# Nanobody variants against a DUF2283 domain-containing protein

The target was a DUF2283 domain-containing protein from the Terrabacteria group.

Target sequence: MRVTYDPEADAAYVYLTDRDLQPGRDTVPCSDPDGATGDVFADWKDGKLVGSEVLDAKRLLPNDLLAGAG

Starting nanobody, numbered sequentially rather than by an antibody scheme: EVQLVESGGGLVQPGGSLRLSCAASGFTISDYWMSWVRQAPGKGLEWIGTILTSGSTAYNPSLKSLVTISRDNSKNTLYLQMNSLRAEDTATYYCAAGGGGQWIFAIDGMDYWGQGTTVTVSS

Structure prediction before any mutation:
């Protein structure tokens, strides 16, 4: 599993596939436990979950996941 | 021919507000991820936020309390509302369109760019 982290945006992408991302994805907001949206998105292609967009990543992702990020 | 033309930049005092516009032609903005990106003098590009085809928005966490992205599909126009402006918000502001070849905050995934509009925040 590959994670990319951009420290200027404090944003990460978590890949659930080893393929490069393709156009035509459905990027769908997920609610956080407080009911807010806008920070976590599930990323779908052809009905399969291929990854997740995570903004505010230092707050929302586990530290060990970010430590392994590229 | 695809074109993105930003407007609405200018001089504004600290604490002020400004709304930027990005008029698109040659494509329908609701079919693309539409983003705002800025570049302060002597600095690199900074992703501000993106409105997805669904209308959902995502923002750079450092800016999300200060900015709002919206669009008017009947005018094929993207907007950036900026509030509580500070001297560090002085930059050239670009709109961009991407087809989803990268993640939403990836600047190198943006296929079309405007030429930018300059905002100066100064007393």
């Amino acid at each position: 599993m590959r994670v990319t982290y951009d420290p200027e945006a404090d944003a990460a992408y978590v890949y659930l596939t080893d393929r490069d991302l393709q156009p035509g994805r459905d990027t769908v907001p997920c609610s956080d436990p407080d009911g807010a949206t806008g920070d976590v998105f599930a990323d779908w292609k052809d009905g399969k979950l291929v990854g997740s967009e995570v903004l505010d990543a230092k707050r929302l992702l586990p530290n060990d996941l970010l430590a392994g990020a590229g | 021919e695809v074109q993105l033309v930003e407007s609405g930049g200018g001089l504004v005092q600290p604490g002020g507000s400004l709304r930027l516009s990005c008029a698109a032609s040659g494509f329908t903005i609701s079919d693309y991820w539409m983003s705002w990106v800025r570049q302060a003098p002597g600095k690199g590009l900074e992703w501000i936020g993106t409105i997805l085809t669904s209308g959902s928005t995502a923002y750079n966490p450092s800016l999300k309390s200060l900015v709002t992205i919206s669009r008017d599909n009947s005018k094929n126009t993207l907007y950036l509302q900026m509030n509580s402006l500070r001297a560090e918000d002085t930059a050239t502001y670009y709109c961009a369109a991407g087809g989803g070849g990268q993640w939403i905050f990836a600047i190198d995934g943006m296929d079309y760019w405007g030429q930018g509009t300059t905002v100066t925040v100064s007393s």

Every structure and effect on binding reported here came from computation, not experiment.

## W33→N

The main result for W33→N was a weaker predicted interaction than that of the starting design, which remained the running best. In CDR1, W33 had only grazed target R25, T27 and E53, yet the asparagine variant could not be placed reliably. Such light contacts did not explain the loss, although the large ring may have supported the neighbouring binding loops.

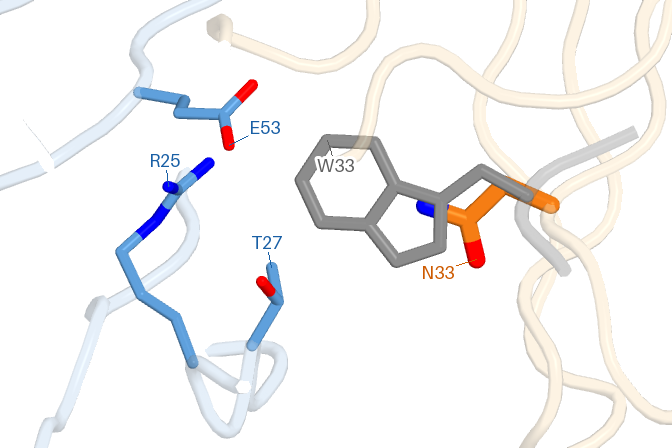
W33→N beside target R25, T27 and E53, with the old side chain in gray, the new one in orange and target residues in blue. Throughout, dashed lines are the polar contacts of just the one model drawn; the text goes by what most predictions agree on, which may be fewer bonds.

## F105→M

The predicted change in binding for F105→M was negligible, and the mutation was not kept. In CDR3, F105 had rested against target D6, A11 and A12. Methionine lay against D6, A9, A11 and L55, and its backbone hydrogen-bonded to target E53. Binder W103 also gained target D6, A11 and A12 while losing Y15, so one packing arrangement apparently replaced another of similar value.

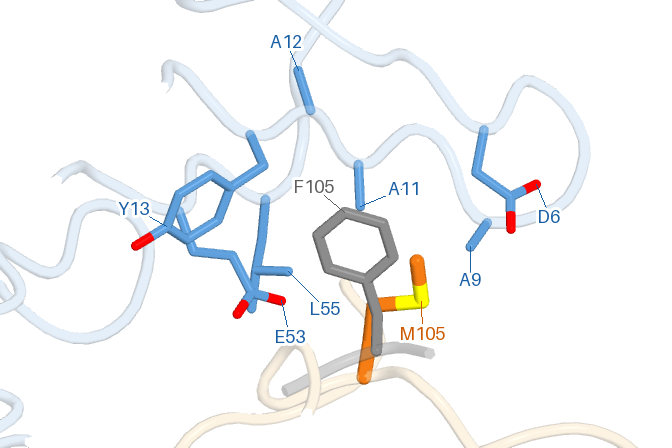
F105→M among target D6, A9, A11, A12, E53 and L55.

## L52→Q

With L52→Q, predicted binding went down sharply, so leucine stayed. This CDR2 residue had packed against target T27 and F41, and the glutamine variant had no dependable bound model. A polar amide was probably a poor substitute for a branched hydrocarbon beside an aromatic ring and a threonine methyl group.

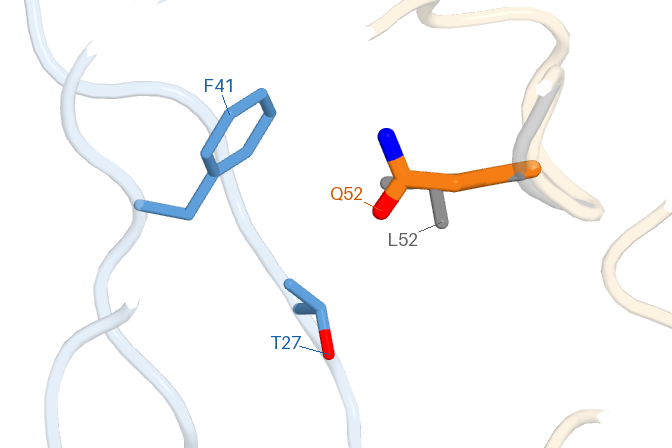
L52→Q laid onto the earlier design's pose, with target T27 and F41.

## G100→D

Computed against the running best, G100→D was favorable for binding and was carried forward. Glycine at this CDR3 position had offered only a backbone hydrogen bond to target R25. Aspartate kept that bond, packed against target P23 and hydrogen-bonded to the backbone of G24, while binder W103 gained contact with target L21. The new side chain plausibly anchored this target loop, and its negative charge may have suited the nearby arginine, although no salt bridge was modelled.

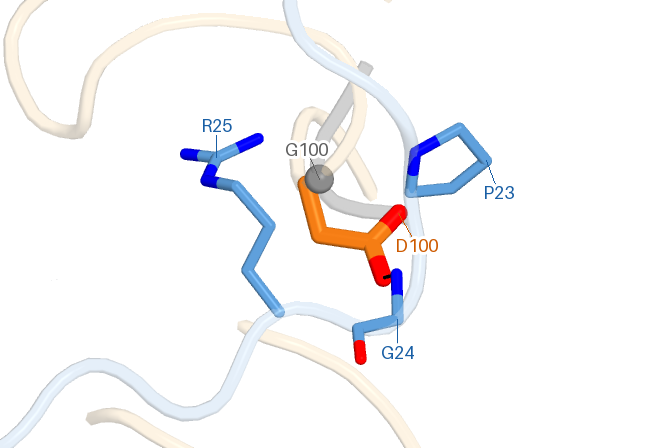
G100→D beside target P23, G24 and R25.

## D100→L

When D100→L was put into the binder, predicted affinity fell steeply, and D100 was retained. Aspartate had engaged target P23, G24 and R25, whereas the leucine variant could not be positioned with confidence. Leucine is similar in size but has no charge or side-chain hydrogen bonding, which suggested that the site needed polar chemistry more than bulk.

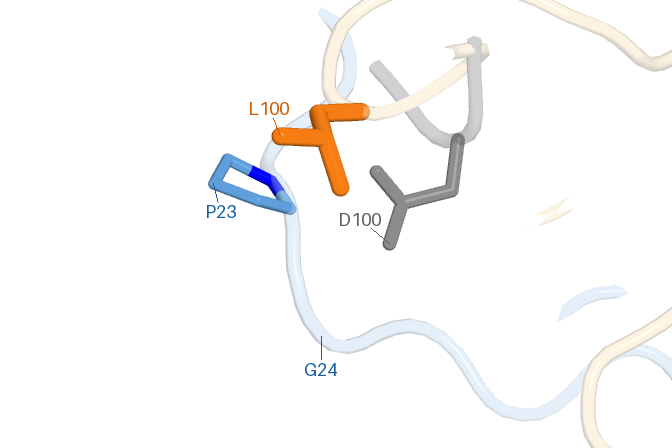
D100→L beside target P23 and G24.

## Y59→F and D100→N

The combined effect of Y59→F and D100→N was to weaken the predicted interaction, and neither was kept. Position 59 in CDR2 only brushed target L55 with either ring. N100 reproduced the aspartate's contacts with target P23, G24 and R25, but binder S56 lost target P29 and binder W103 lost target L21. Removing the charge near R25 was a plausible cause, though this variant alone could not separate the mutations.

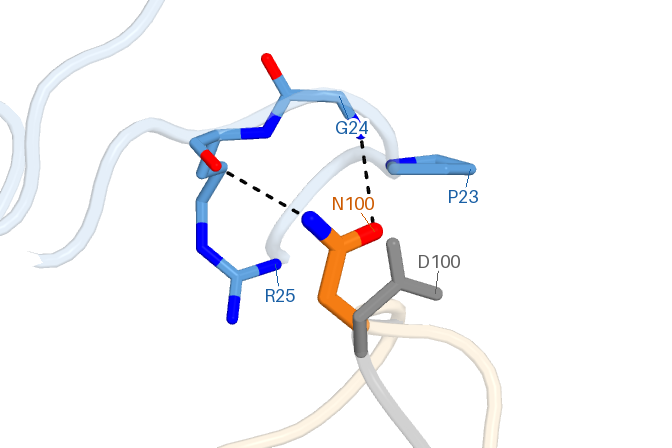
D100→N with target P23, G24 and R25.

## S56→W and A58→Y

The computed change in binding for S56→W with A58→Y was a large decrease, and the pair was discarded. These small CDR2 residues had sat against the target's strands, S56 on P29 and A58 on F41. With both enlarged, no reliable complex emerged. Crowding of a close-fitting surface seemed likely, but either ring could have been responsible.

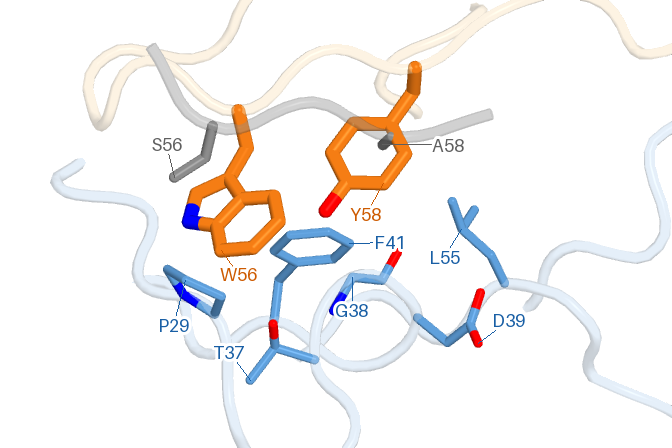
S56→W and A58→Y near target P29, T37, G38, D39, F41 and L55.

## W33→A

For W33→A, modelled binding dropped far below that of the running best, which kept W33. The tryptophan's marginal contacts with target R25, T27 and E53 gave way to an uncertain placement of the binder. Together with the asparagine result, this suggested that the bulky ring had a structural role that its direct contacts did not reveal.

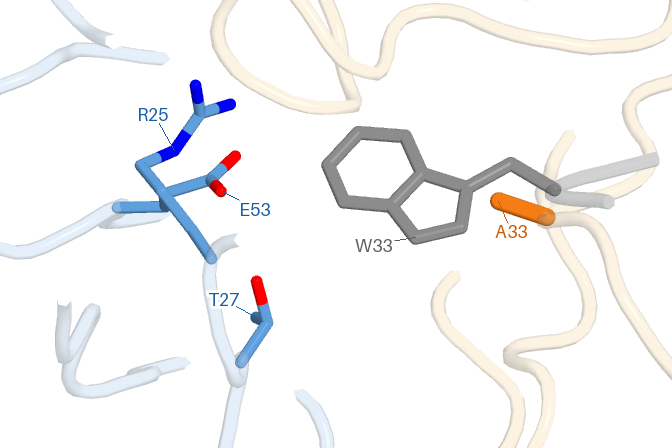
W33→A near target R25, T27 and E53.

## W103→P

Set against the running best, W103→P came out positive for predicted binding and was adopted. In CDR3, tryptophan had spread across target T4, Y13, Y15 and L21, while proline touched only Y13 and L21. The smaller footprint did not account for the gain. Proline restricts backbone rotation, so it may have held the loop in a shape suited to the target while preserving some nonpolar packing.

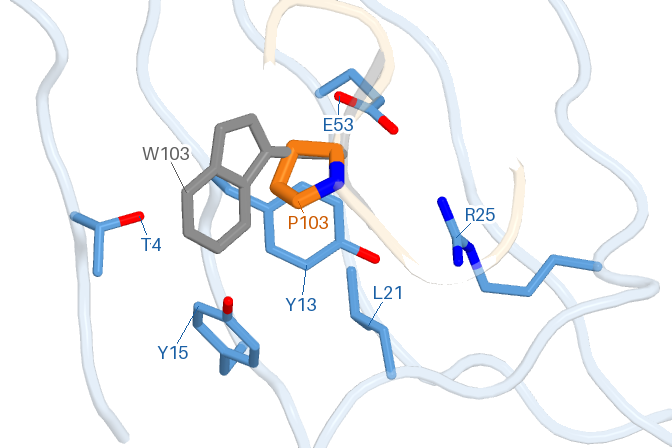
W103→P with target T4, Y13, Y15 and L21.

## Q102→E and F105→S

When Q102→E and F105→S entered CDR3 together, predicted affinity rose, and this variant became the running best. E102 kept the backbone hydrogen bond that glutamine had made to target R25. S105 gave up the phenylalanine's packing on target D6, A11, A12 and Y13, and instead hydrogen-bonded to target E53 through both backbone and side chain.

Elsewhere, binder W47 gained packing on target A9, binder L52 regained target F41, and binder N60 hydrogen-bonded to the backbone of target E8. A small hydroxyl-bearing residue suits a carboxylate partner and may have let the framework settle closer, but neither mutation was tested alone here.

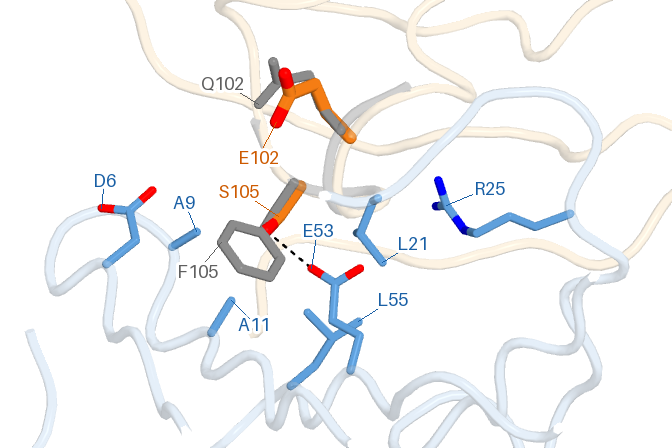
Q102→E and F105→S among target D6, A9, A11, L21, R25 and E53.

## E102→Y and I107→L

The upshot of E102→Y with I107→L was a weaker predicted interaction, so both were dropped. Y102 preserved the backbone hydrogen bond to target R25, and position 107, also in CDR3, made no persistent contact with the target before or after. The contacts left the decline unexplained.

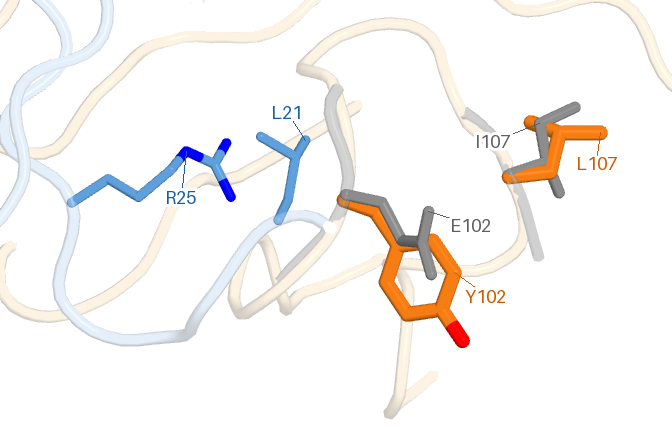
E102→Y and I107→L with target L21 and R25.

## S105→Y

The predicted change for S105→Y was a large loss of binding, and serine stayed. Tyrosine hydrogen-bonded to target T4 and lay against D6, A11 and A12, but forfeited the serine's bonds to target E53. Binder W47, L52 and N60 also lost their respective contacts with target A9, F41 and E8. These were the contacts that had arrived with Q102→E and F105→S, which supported the inference that serine allowed a better fit across the interface.

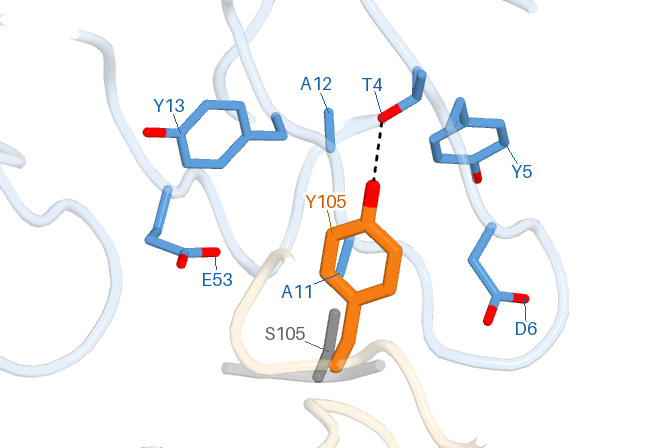
S105→Y among target T4, D6, A11, A12 and E53.

## W33→I and I104→P

With W33→I and I104→P, predicted binding went down steeply, and the running best stood. W33 had skimmed target R25 and T27, while I104 in CDR3 had packed against target T27, F41 and E53 and made a backbone hydrogen bond to E53. The variant yielded no trustworthy bound arrangement. Proline lacks the amide hydrogen that such a bond probably required, but replacing W33 had been costly on its own, so the loss could not be assigned to either mutation.

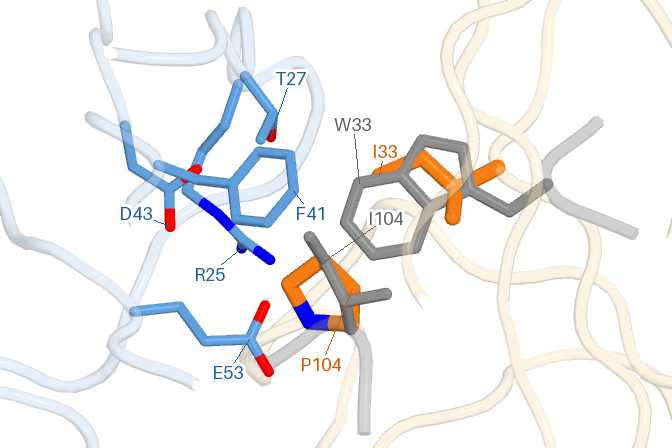
W33→I and I104→P near target R25, T27, F41, D43 and E53.

## E102→L

Computed against the running best, E102→L was essentially flat for binding and was not adopted. Leucine maintained the backbone hydrogen bond to target R25, although binder N60 lost its bond to target E8. Position 102 thus appeared to act mainly through its backbone, with little need for a negative charge.

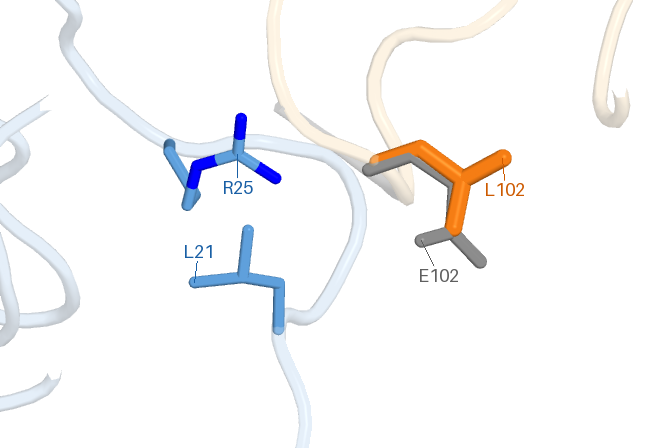
E102→L beside target L21 and R25.

## Y59→F

When Y59→F was introduced alone, predicted affinity held about level, and tyrosine was retained. Either ring made only glancing contact with target L55, so the hydroxyl seemed dispensable. This pointed to D100→N as the likelier source of the earlier paired loss, although the running best had changed in between.

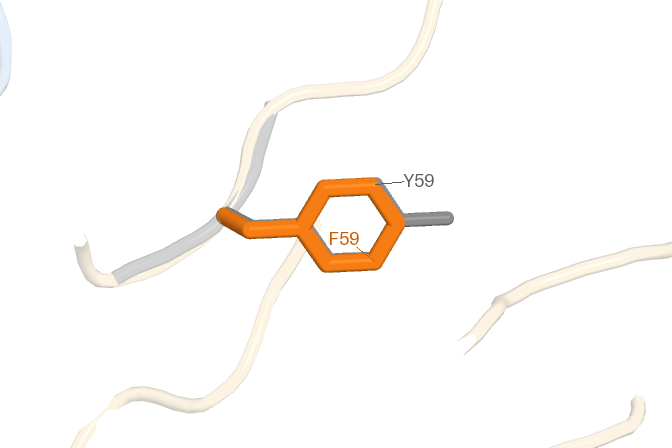
Y59→F, with no target residue near enough to be drawn.

## D100→Y

The central finding for D100→Y was a much weaker predicted interaction, and aspartate remained. Tyrosine still packed against target P23 and kept the backbone bond to R25, but the hydrogen bond to the backbone of target G24 disappeared. Taken with the leucine and asparagine variants, this suggested that the site favored a compact side chain offering both that bond and a negative charge.

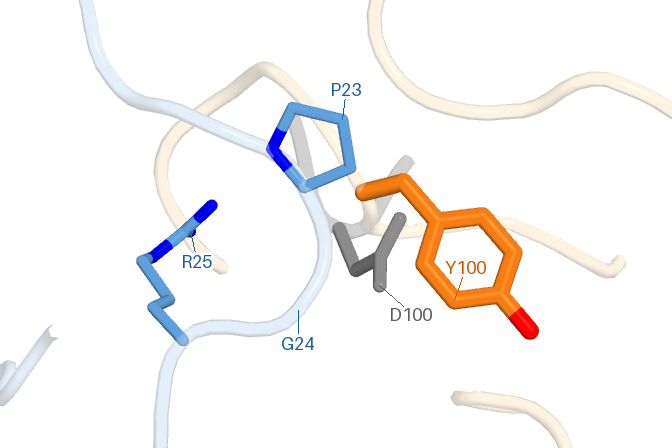
D100→Y beside target P23, G24 and R25.

## W33→E and I104→L

The modelled change in binding for W33→E with I104→L was a decrease, and neither was carried forward. E33 replaced the tryptophan's faint contacts with a salt bridge to target R25, against which binder D100 now also packed. L104 kept its interactions with target F41 and E53 but lost T27, and binder N60 lost its bond to target E8. The new salt bridge apparently did not make up for the missing ring, the altered branching at 104, or both.

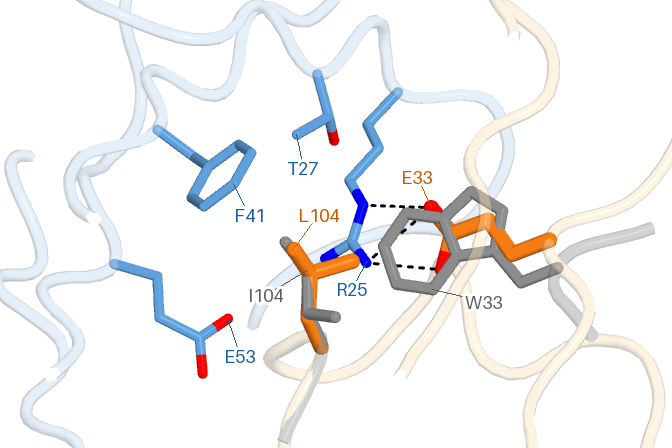
W33→E and I104→L with target R25, T27, F41 and E53.

## W33→Y and S105→F

For W33→Y with S105→F, predicted binding went down by a wide margin, leaving the running best unchanged. Y33 engaged the target more directly than tryptophan had, hydrogen-bonding to T27 and the R25 backbone and packing against T27. F105 returned to target D6, A11 and A12 without the serine's bonds to E53. Binder I104 also lost target T27 and F41, and binder N60 lost target E8. The resemblance to S105→Y implicated the ring at 105, though a cost from Y33 could not be excluded.

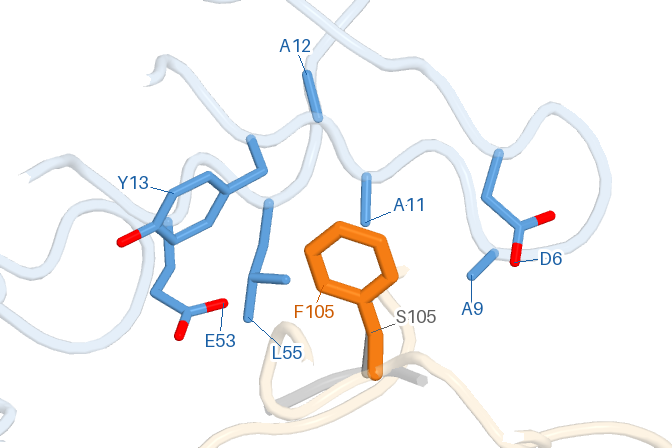
S105→F among target D6, A9, A11, A12, Y13 and E53.

## P103→S and I104→M

Compared with the running best, P103→S with I104→M was strongly negative for computed binding and was set aside. P103 had contacted target Y13 and L21, and I104 had sat against target T27, F41 and E53. After both were replaced, the binder's position became uncertain. Exchanging a rigid ring and a β-branched side chain for more flexible residues may have loosened CDR3, but their separate effects were unresolved.

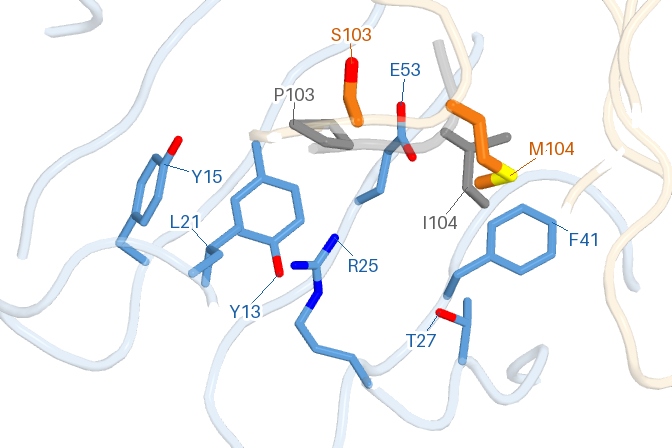
P103→S and I104→M near target Y13, L21, T27, F41 and E53.

## G100→D, Q102→E, W103→P and F105→S combined

The highest-ranked variant carried G100→D, Q102→E, W103→P and F105→S, all in CDR3. Its predicted binding was far better than that of the starting design, and its interface was modelled with confidence.

Final sequence: EVQLVESGGGLVQPGGSLRLSCAASGFTISDYWMSWVRQAPGKGLEWIGTILTSGSTAYNPSLKSLVTISRDNSKNTLYLQMNSLRAEDTATYYCAAGGDGEPISAIDGMDYWGQGTTVTVSS

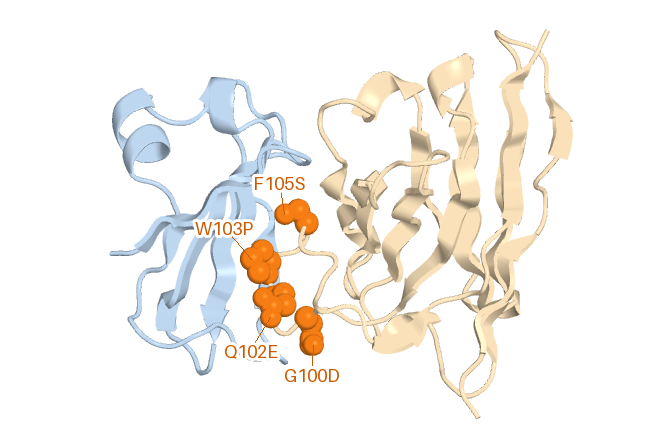
The whole final complex, with the target in pale blue, the binder in pale orange and the side chains that differ from the start as orange spheres.

## What the predictions favored

The predictions favored a CDR3 with compact side chains and well-placed hydrogen bonds. Aspartate at 100 suited the target loop from P23 to R25, and proline at 103 fitted against target Y13 and L21. Serine at 105 paired with target E53. Isoleucine at 104 covered target T27, F41 and E53, although its replacements were only tested alongside other mutations. Position 102 bonded to target R25 through its backbone and accepted either glutamate or leucine.

Outside CDR3, the models favored tryptophan at 33 despite its light contacts, a nonpolar leucine at 52 against target T27 and F41, and small residues at 56 and 58. Position 59 tolerated loss of its hydroxyl. Framework residues that were never varied completed the interface: binder W47 against target A9 and L55, binder N60 bonded to target E8, binder P61 against target L55 and D56, and binder K64 in a salt bridge with target D39.

The changes to avoid, by these predictions, were replacing W33, putting a polar amide at 52, adding large rings at 56 and 58 together, placing leucine or tyrosine at 100, and putting an aromatic ring at 105. A broader footprint was an unreliable guide to predicted binding, since at both 103 and 105 a small residue outranked an aromatic one that touched more of the target.